Designing a minibinder against an Enterococcus DeoR family transcriptional regulator

Target sequence: MIENYIEKEIMRQVKLTEYLYECKKLVISDVAKRLDVSFNTIKRDFDRLVFQLEDYIVSYEITKTHMTVWFDTIYTRYDLIKQIYSYSKFLNVCLLYLTDETNYLTIVENEFVSVTKAFQLKKMLNNIL

Starting binder: MRRRRSRSSRRRRRLRRIKDIAWAKLHLFIIFFHENEDADEAILRYYFRLLKRFVRIQKELLA

The predicted pose of the binder on its target:
Amino acid sequence: MIENYIEKEIMRQVKLTEYLYECKKLVISDVAKRLDVSFNTIKRDFDRLVFQLEDYIVSYEITKTHMTVWFDTIYTRYDLIKQIYSYSKFLNVCLLYLTDETNYLTIVENEFVSVTKAFQLKKMLNNIL
Amino acid sequence: MRRRRSRSSRRRRRLRRIKDIAWAKLHLFIIFFHENEDADEAILRYYFRLLKRFVRIQKELLA
Repeated sequence: MIENYIEKEIMRQVKLTEYLYECKKLVISDVAKRLDVSFNTIKRDFDRLVFQLEDYIVSYEITKTHMTVWFDTIYTRYDLIKQIYSYSKFLNVCLLYLTDETNYLTIVENEFVSVTKAFQLKKMLNNIL
Repeated sequence: MRRRRSRSSRRRRRLRRIKDIAWAKLHLFIIFFHENEDADEAILRYYFRLLKRFVRIQKELLA
């Protein structure tokens, strides 16, 4: 399944974004239980989400117990999820493959990853091929 | 003379457009597979091969 190849934090951020898109306001502890991660992990995910979707968000609020996001209504769920996926190193390497740019040094330079990480990403891509 | 410069610039813009379209198709496909939990690896490989062929054909049309 593609979920096994895409970074777990990216997949979790997609799920969190979908919850906020549908419900607007979430109880942090409930989201943490549903996604099987710590409370602090969900708070970090929220911080990353609001940064990554800055141009799509009118306003947001986070308290000790709740998180709320008001998305700009001109954007669809697809627009938001596509933006989150654009931060996936694995999917960016897939694009390099599609354009015949997957040599080792190109991955390091384009994705700003360590040599070890570039090797791992290329190995993961080869498992799909 | 000006034709040479204009041709190189047009080719770069078209290559960028091809890459942008490939991005869009890849992301839509991933969203589809995220929503369809029963999709297997064989379907993923098949789509990835189709997308690779799409990009190759578009680049060849620029040659």

Every structure and effect described here is predicted, and none comes from a binding measurement.

Round 1. The binder swaps I to S at position 30 and K to L at position 52. I30 rests on target I2, Y85 and L91, while K52 contacts target Y97 and L98 and forms a salt bridge with D100. Per the predictions, the pair appears to compromise binding. No reliable pose emerges, perhaps because one site loses nonpolar bulk and the other its charge. The starting design remains the running best.

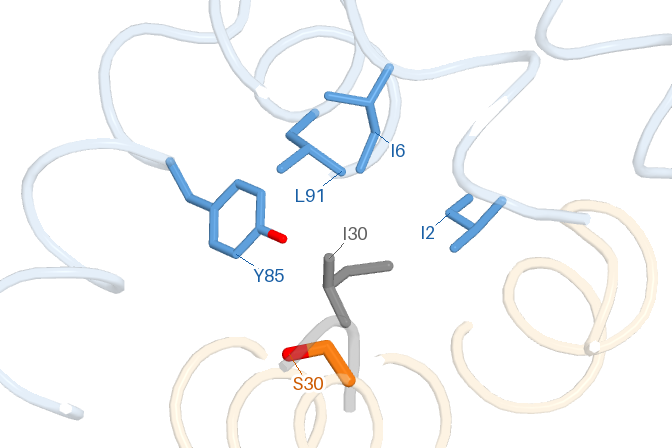
I to S at position 30, overlaid on the earlier pose near target I2, Y85 and L91, with the old side chain gray, the new one orange and target residues blue. The close-ups each come from a single predicted structure, whose polar contacts are dashed; the discussion ignores those that don't recur across predictions.

Round 2. The swaps are L to I at position 44 and R to K at position 45. L44 touches target I2 and I128, and R45 hydrogen-bonds to the backbone of target N127 and I128. In the running best, these swaps seem unfavorable to predicted binding and are dropped. The binder cannot be placed with confidence, suggesting that exact shape or reach matters at one or both sites.

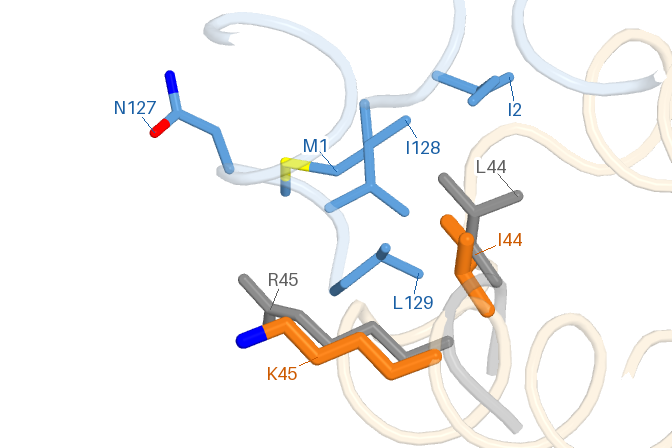
L to I at position 44 and R to K at position 45, near target I2, N127 and I128.

Round 3. Loop position 40, which has no lasting target contact, goes from D to E, and the backbone-binding position 45 goes from R to L. The pair renders the modelled binder less sticky and is discarded. The pose is again uncertain. Leucine cannot supply arginine's side-chain hydrogen bonds, a plausible cause, though neither swap is tested alone.

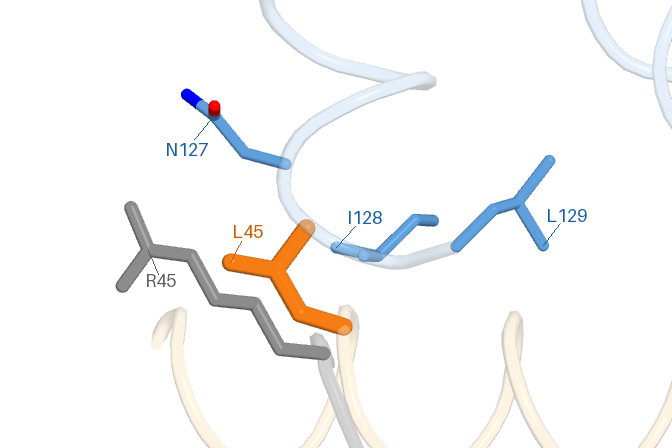
R to L at position 45, near target N127, I128 and L129.

Round 4. The swap is H to I at position 27, in the first helix, where histidine lies against target K82 and Y85. Introducing it greatly increases predicted affinity, and this becomes the running best. I27 keeps both contacts and adds target Y78. Binder W23 gains target K82 and Y85, and binder A24 makes a backbone hydrogen bond to Y78. A compact nonpolar side chain probably seats the helix better among these tyrosine rings.

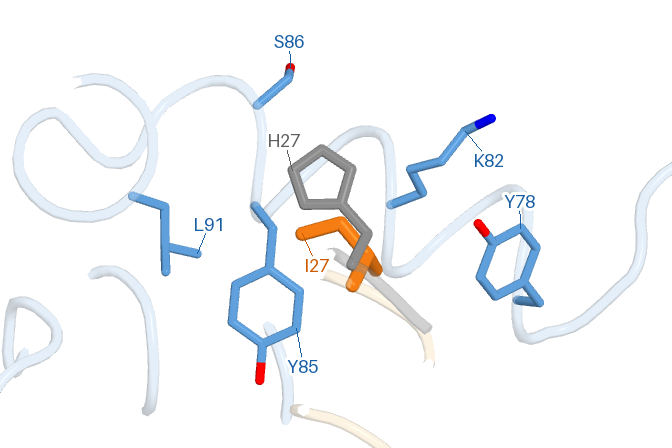
H to I at position 27, near target Y78, K82 and Y85.

Round 5. The swaps are A to L at position 24, whose backbone bonds to target Y78, and D to A at position 40, which grazes target M1. Per the predictions, they appear to compromise binding severely and are not kept. L24 leans on Y78 in place of the hydrogen bond, A40 makes no lasting contact, and binder W23 loses target K82. The larger leucine may prop the helix away from the target.

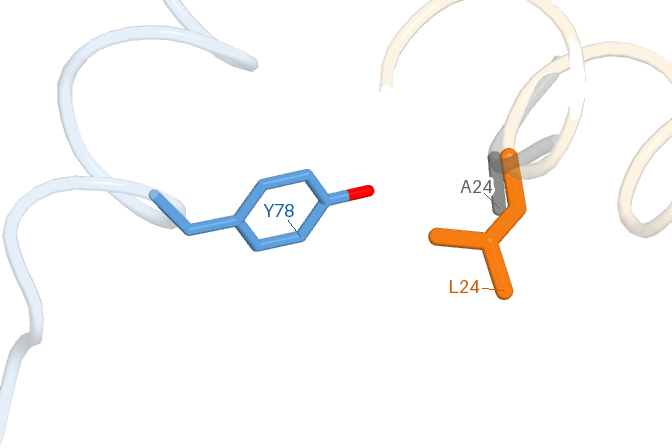
A to L at position 24, beside target Y78.

Round 6. Next come I to L at position 27, which touches target Y78, K82 and Y85, and L to T at position 51, which touches target L98. The pair seems unfavorable to modelled binding and is set aside. L27 misses Y78, while T51 still meets L98. Binder R56 gains a salt bridge with target D100, but binder K19 loses target T99 and E101, and binder W23 loses target K82. Either isoleucine's branching or leucine's nonpolar bulk may be missed.

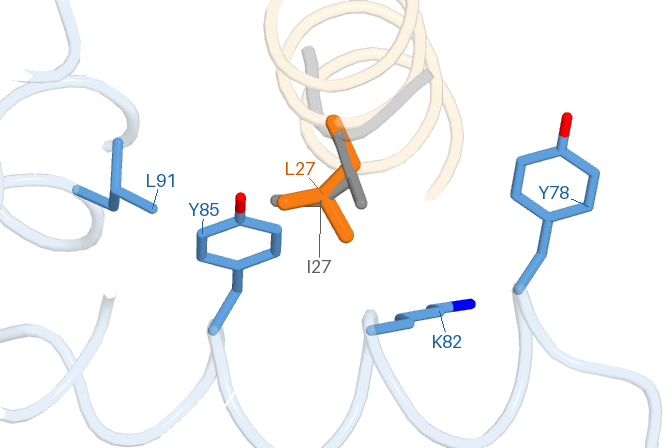
I to L at position 27, near target Y78, K82 and Y85.

Round 7. The swaps are L to M at position 26, which skims target L91 and C94, and E to N at position 35, which pairs with target R77. They leave the modelled binder about as sticky as before and are not adopted. M26 settles against L91 and C94, while N35 gives up the salt bridge and binder I30 and F48 lose some packing. Gains and losses may cancel.

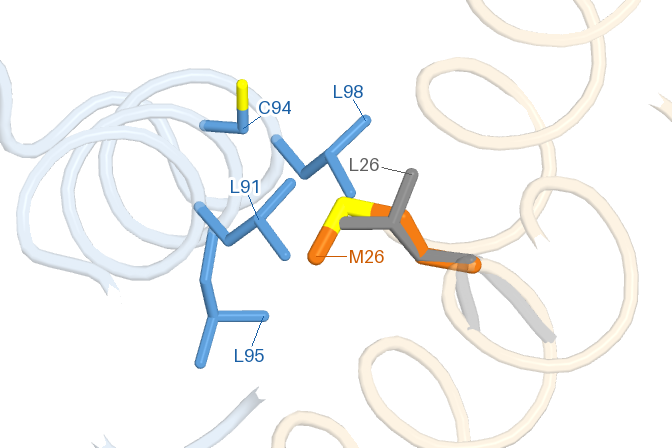
L to M at position 26, near target L91 and C94.

Round 8. The second helix takes L to W at position 51, against target L98, and K to L at position 52, against target Y97, L98 and D100. Introducing them sharply decreases predicted affinity, so the running best stands. No dependable pose results. Tryptophan may be too large here, and leucine cannot make lysine's polar bonds.

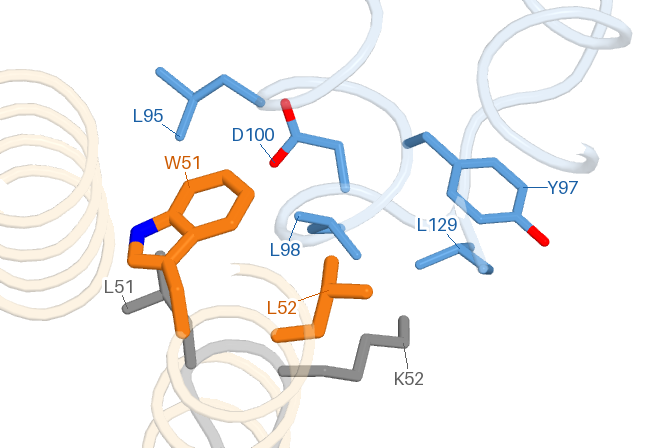
L to W at position 51 and K to L at position 52, near target Y97, L98 and D100.

Round 9. The swaps are E to K at position 41, which touches target M1 and hydrogen-bonds to Y5, and F to L at position 48, which contacts target C94, L125, I128 and L129. Per the predictions, they appear to boost binding, and both enter the running best. K41 lies against M1 and I128, L48 keeps only L129, and binder R49 now bonds to the L129 backbone. The smaller leucine may let the helix settle against the end of the target chain, but the credit cannot be divided.

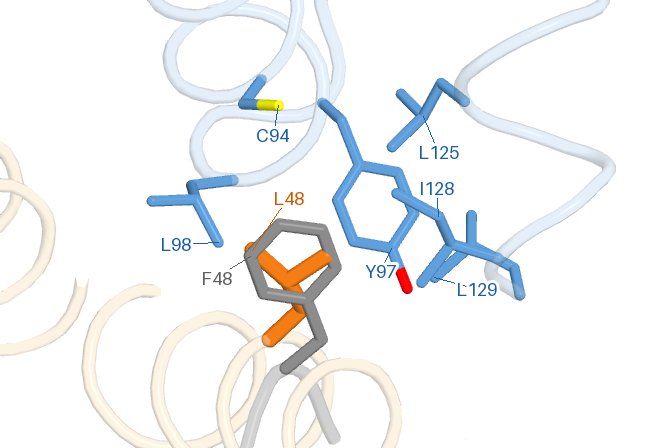
F to L at position 48, near target C94, L125, I128 and L129.

Round 10. The swaps are L to I at position 48, against target L129, and L to K at position 51, against target L98. They seem highly unfavorable to predicted binding and are dropped. With no trustworthy pose, the cause is uncertain. A charge beside L98 could be costly, as could isoleucine's branching close to the helix backbone.

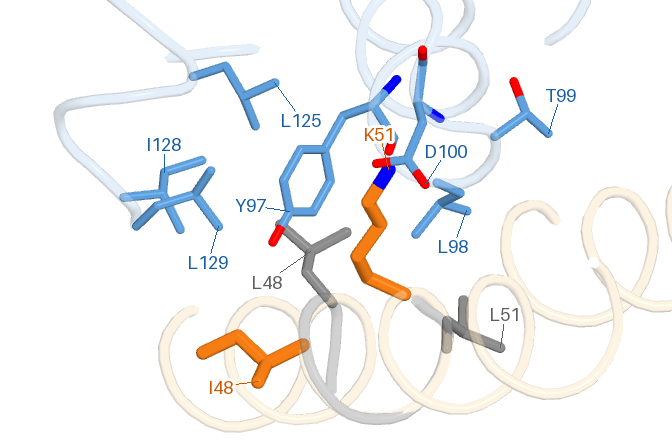
L to I at position 48 and L to K at position 51, overlaid on the earlier pose near target L98 and L129.

Round 11. The binder swaps K to R at position 41, which touches target M1 and I128, and K to M at position 52, which bonds to target Y97 and D100. The pair renders the modelled binder less sticky and is discarded. R41 trades its packing for a hydrogen bond to the target N127 backbone, and binder R45 loses its bond to target L129. M52 rests on target L98 and L129 without polar bonds, which may explain part of the decline.

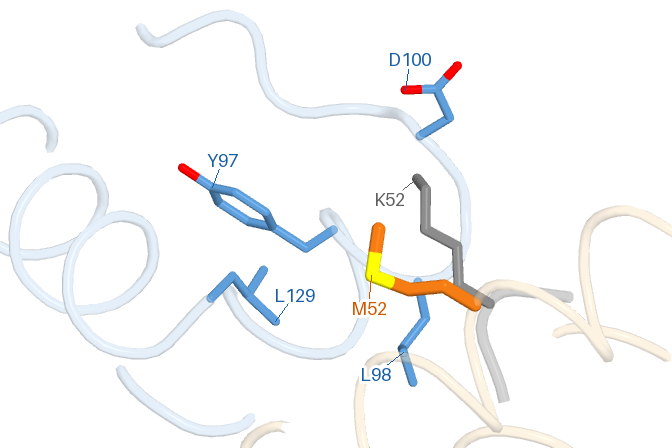
K to M at position 52, near target Y97, L98, D100 and L129.

Round 12. The swaps are F to M at position 33, which now lacks a lasting target contact, and D to T at position 40, which brushes target M1. Introducing them increases predicted affinity, and both join the running best. M33 reaches target M1 and I2, while T40 remains marginal. Binder H34 gains a hydrogen bond to target E3, and binder L44 takes over from K41 against M1. Flexible methionine may suit the start of the target chain, though its effect is not isolated.

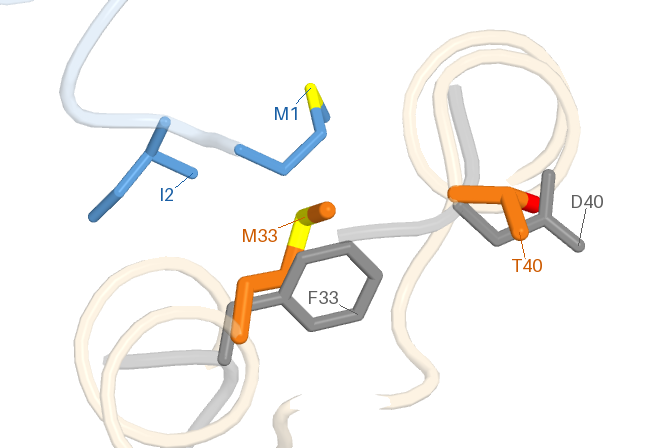
F to M at position 33 and D to T at position 40, near target M1 and I2.

Round 13. The swap is H to L at position 34, where histidine touches target I2, M11 and K15 and hydrogen-bonds to E3. Per the predictions, it appears to compromise binding and is not kept. L34 touches I2, E3 and M11 but forfeits the bond and K15, while binder M33 and L44 lose M1. Histidine may suit this partly polar patch better, at least with the rest of the binder unchanged.

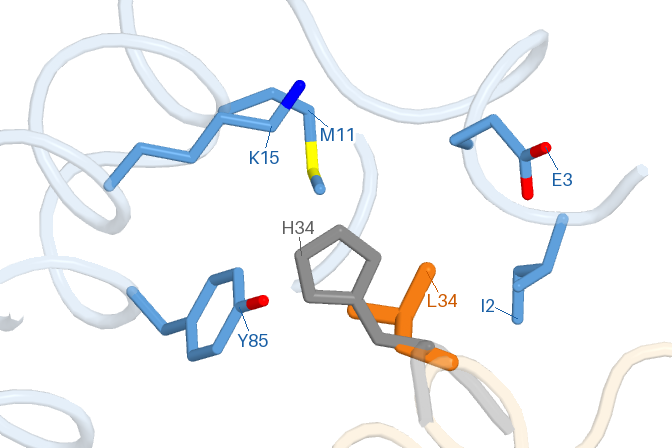
H to L at position 34, near target I2, E3, M11 and K15.

Round 14. The swap is E to K at position 60, a second-helix site with no lasting target contact. It seems inconsequential for predicted binding, and the running best stands. K60 also stays clear of the target, which probably explains the result. Binder R56 gains a salt bridge with target D100, to no evident benefit.

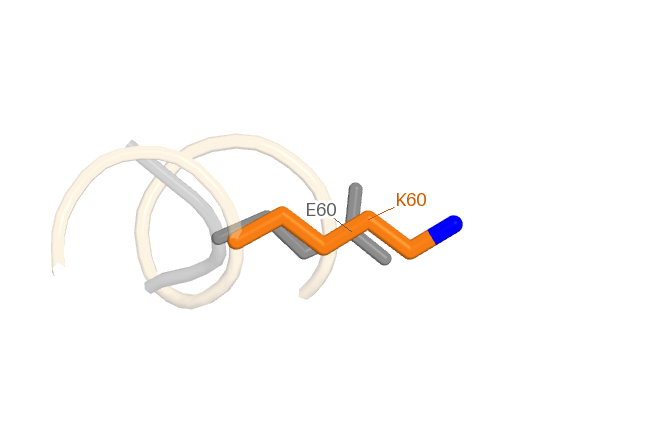
E to K at position 60, with no target residue close enough to draw.

Round 15. H to L at position 34, which removes the histidine bonded to target E3, is paired with K to Q at position 52, which removes the lysine bonded to target Y97 and D100. The modelled binder is about as sticky as the running best, and neither swap is adopted. L34 sits as before, while Q52 hydrogen-bonds to both Y97 and D100. Since L34 alone is detrimental, glutamine may compensate, suggesting that position 52 needs hydrogen bonding more than charge.

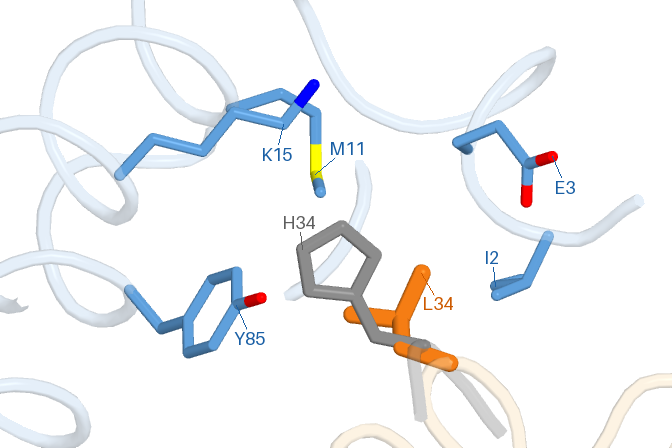
H to L at position 34, shown with target I2, E3, M11 and K15.

Round 16. The swaps are W to T at position 23, which spans target K82, Y85, S86, L91, N92 and L95, and L to A at position 51, against target L98. Introducing them greatly decreases predicted affinity, and both are dropped. T23 retains only L95, while A51 still touches L98. Losing tryptophan's broad surface is the likeliest cause, though alanine may contribute.

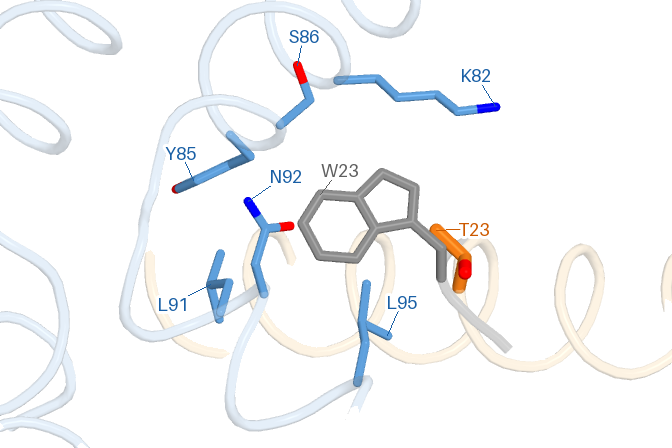
W to T at position 23, near target K82, Y85, S86, L91, N92 and L95.

Round 17. The swaps are I to V at position 30, which rests on target I2, I6, Y85 and L91, and H to L at position 34, which bonds to target E3. Per the predictions, the pair appears roughly neutral and is not adopted. V30 only grazes isoleucine's partners, and L34 again lacks the bond. Binder I27, K41 and L44 gain packing while W23, I31 and M33 lose some. These contacts do not explain why L34 is tolerated here.

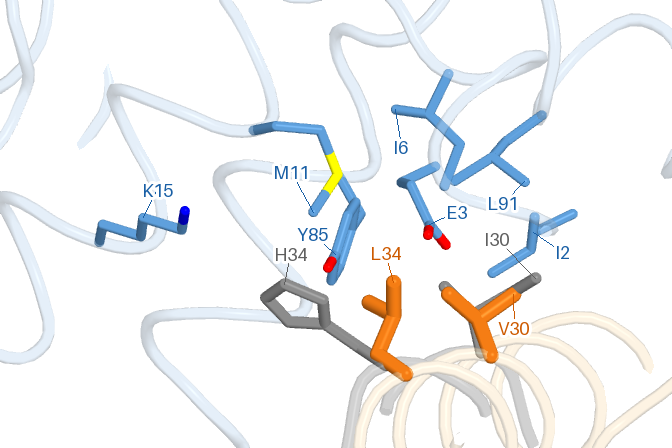
I to V at position 30 and H to L at position 34, near target I2, E3, I6, M11, Y85 and L91.

The overall best is the round 12 design, which carries I27, M33, T40, K41 and L48. It has a confidently modelled interface and is predicted to bind far better than the starting design.

Final binder: MRRRRSRSSRRRRRLRRIKDIAWAKLILFIIFMHENEDATKAILRYYLRLLKRFVRIQKELLA

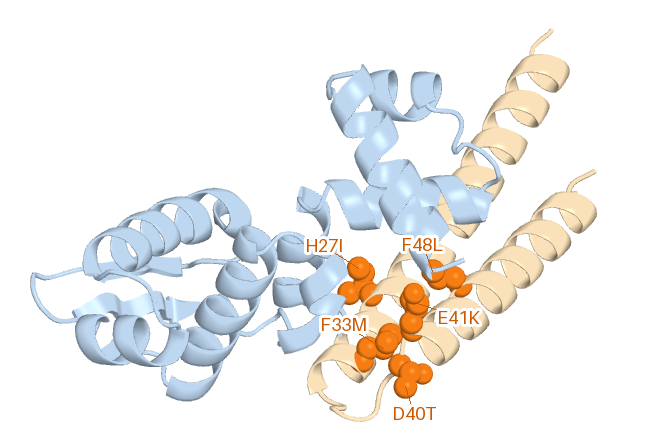
The final complex, with the target pale blue, the binder pale orange and side chains that differ from the start shown as orange spheres.

The predictions favor a largely nonpolar first helix against target Y78, K82, Y85 and L91. That means a broad aromatic at binder position 23, a small residue at 24, a branched nonpolar residue at 30 and, on the clearest evidence, isoleucine at 27. Near target M1 to E3, they favor binder M33, introduced with T40, and a hydrogen-bonding H34, although leucine at 34 is tolerated in some combinations.

On the second helix, the predictions favor binder K41 with L48 near target I128 and L129, R45 bonding to the backbone there, and L44 alongside. Binder position 51 seems to want leucine against target L98, and position 52 a lysine or glutamine that can bond to target Y97 and D100. They argue against shrinking W23, enlarging A24, replacing R45 or L51, or making position 52 nonpolar, though each of these warnings comes from paired swaps.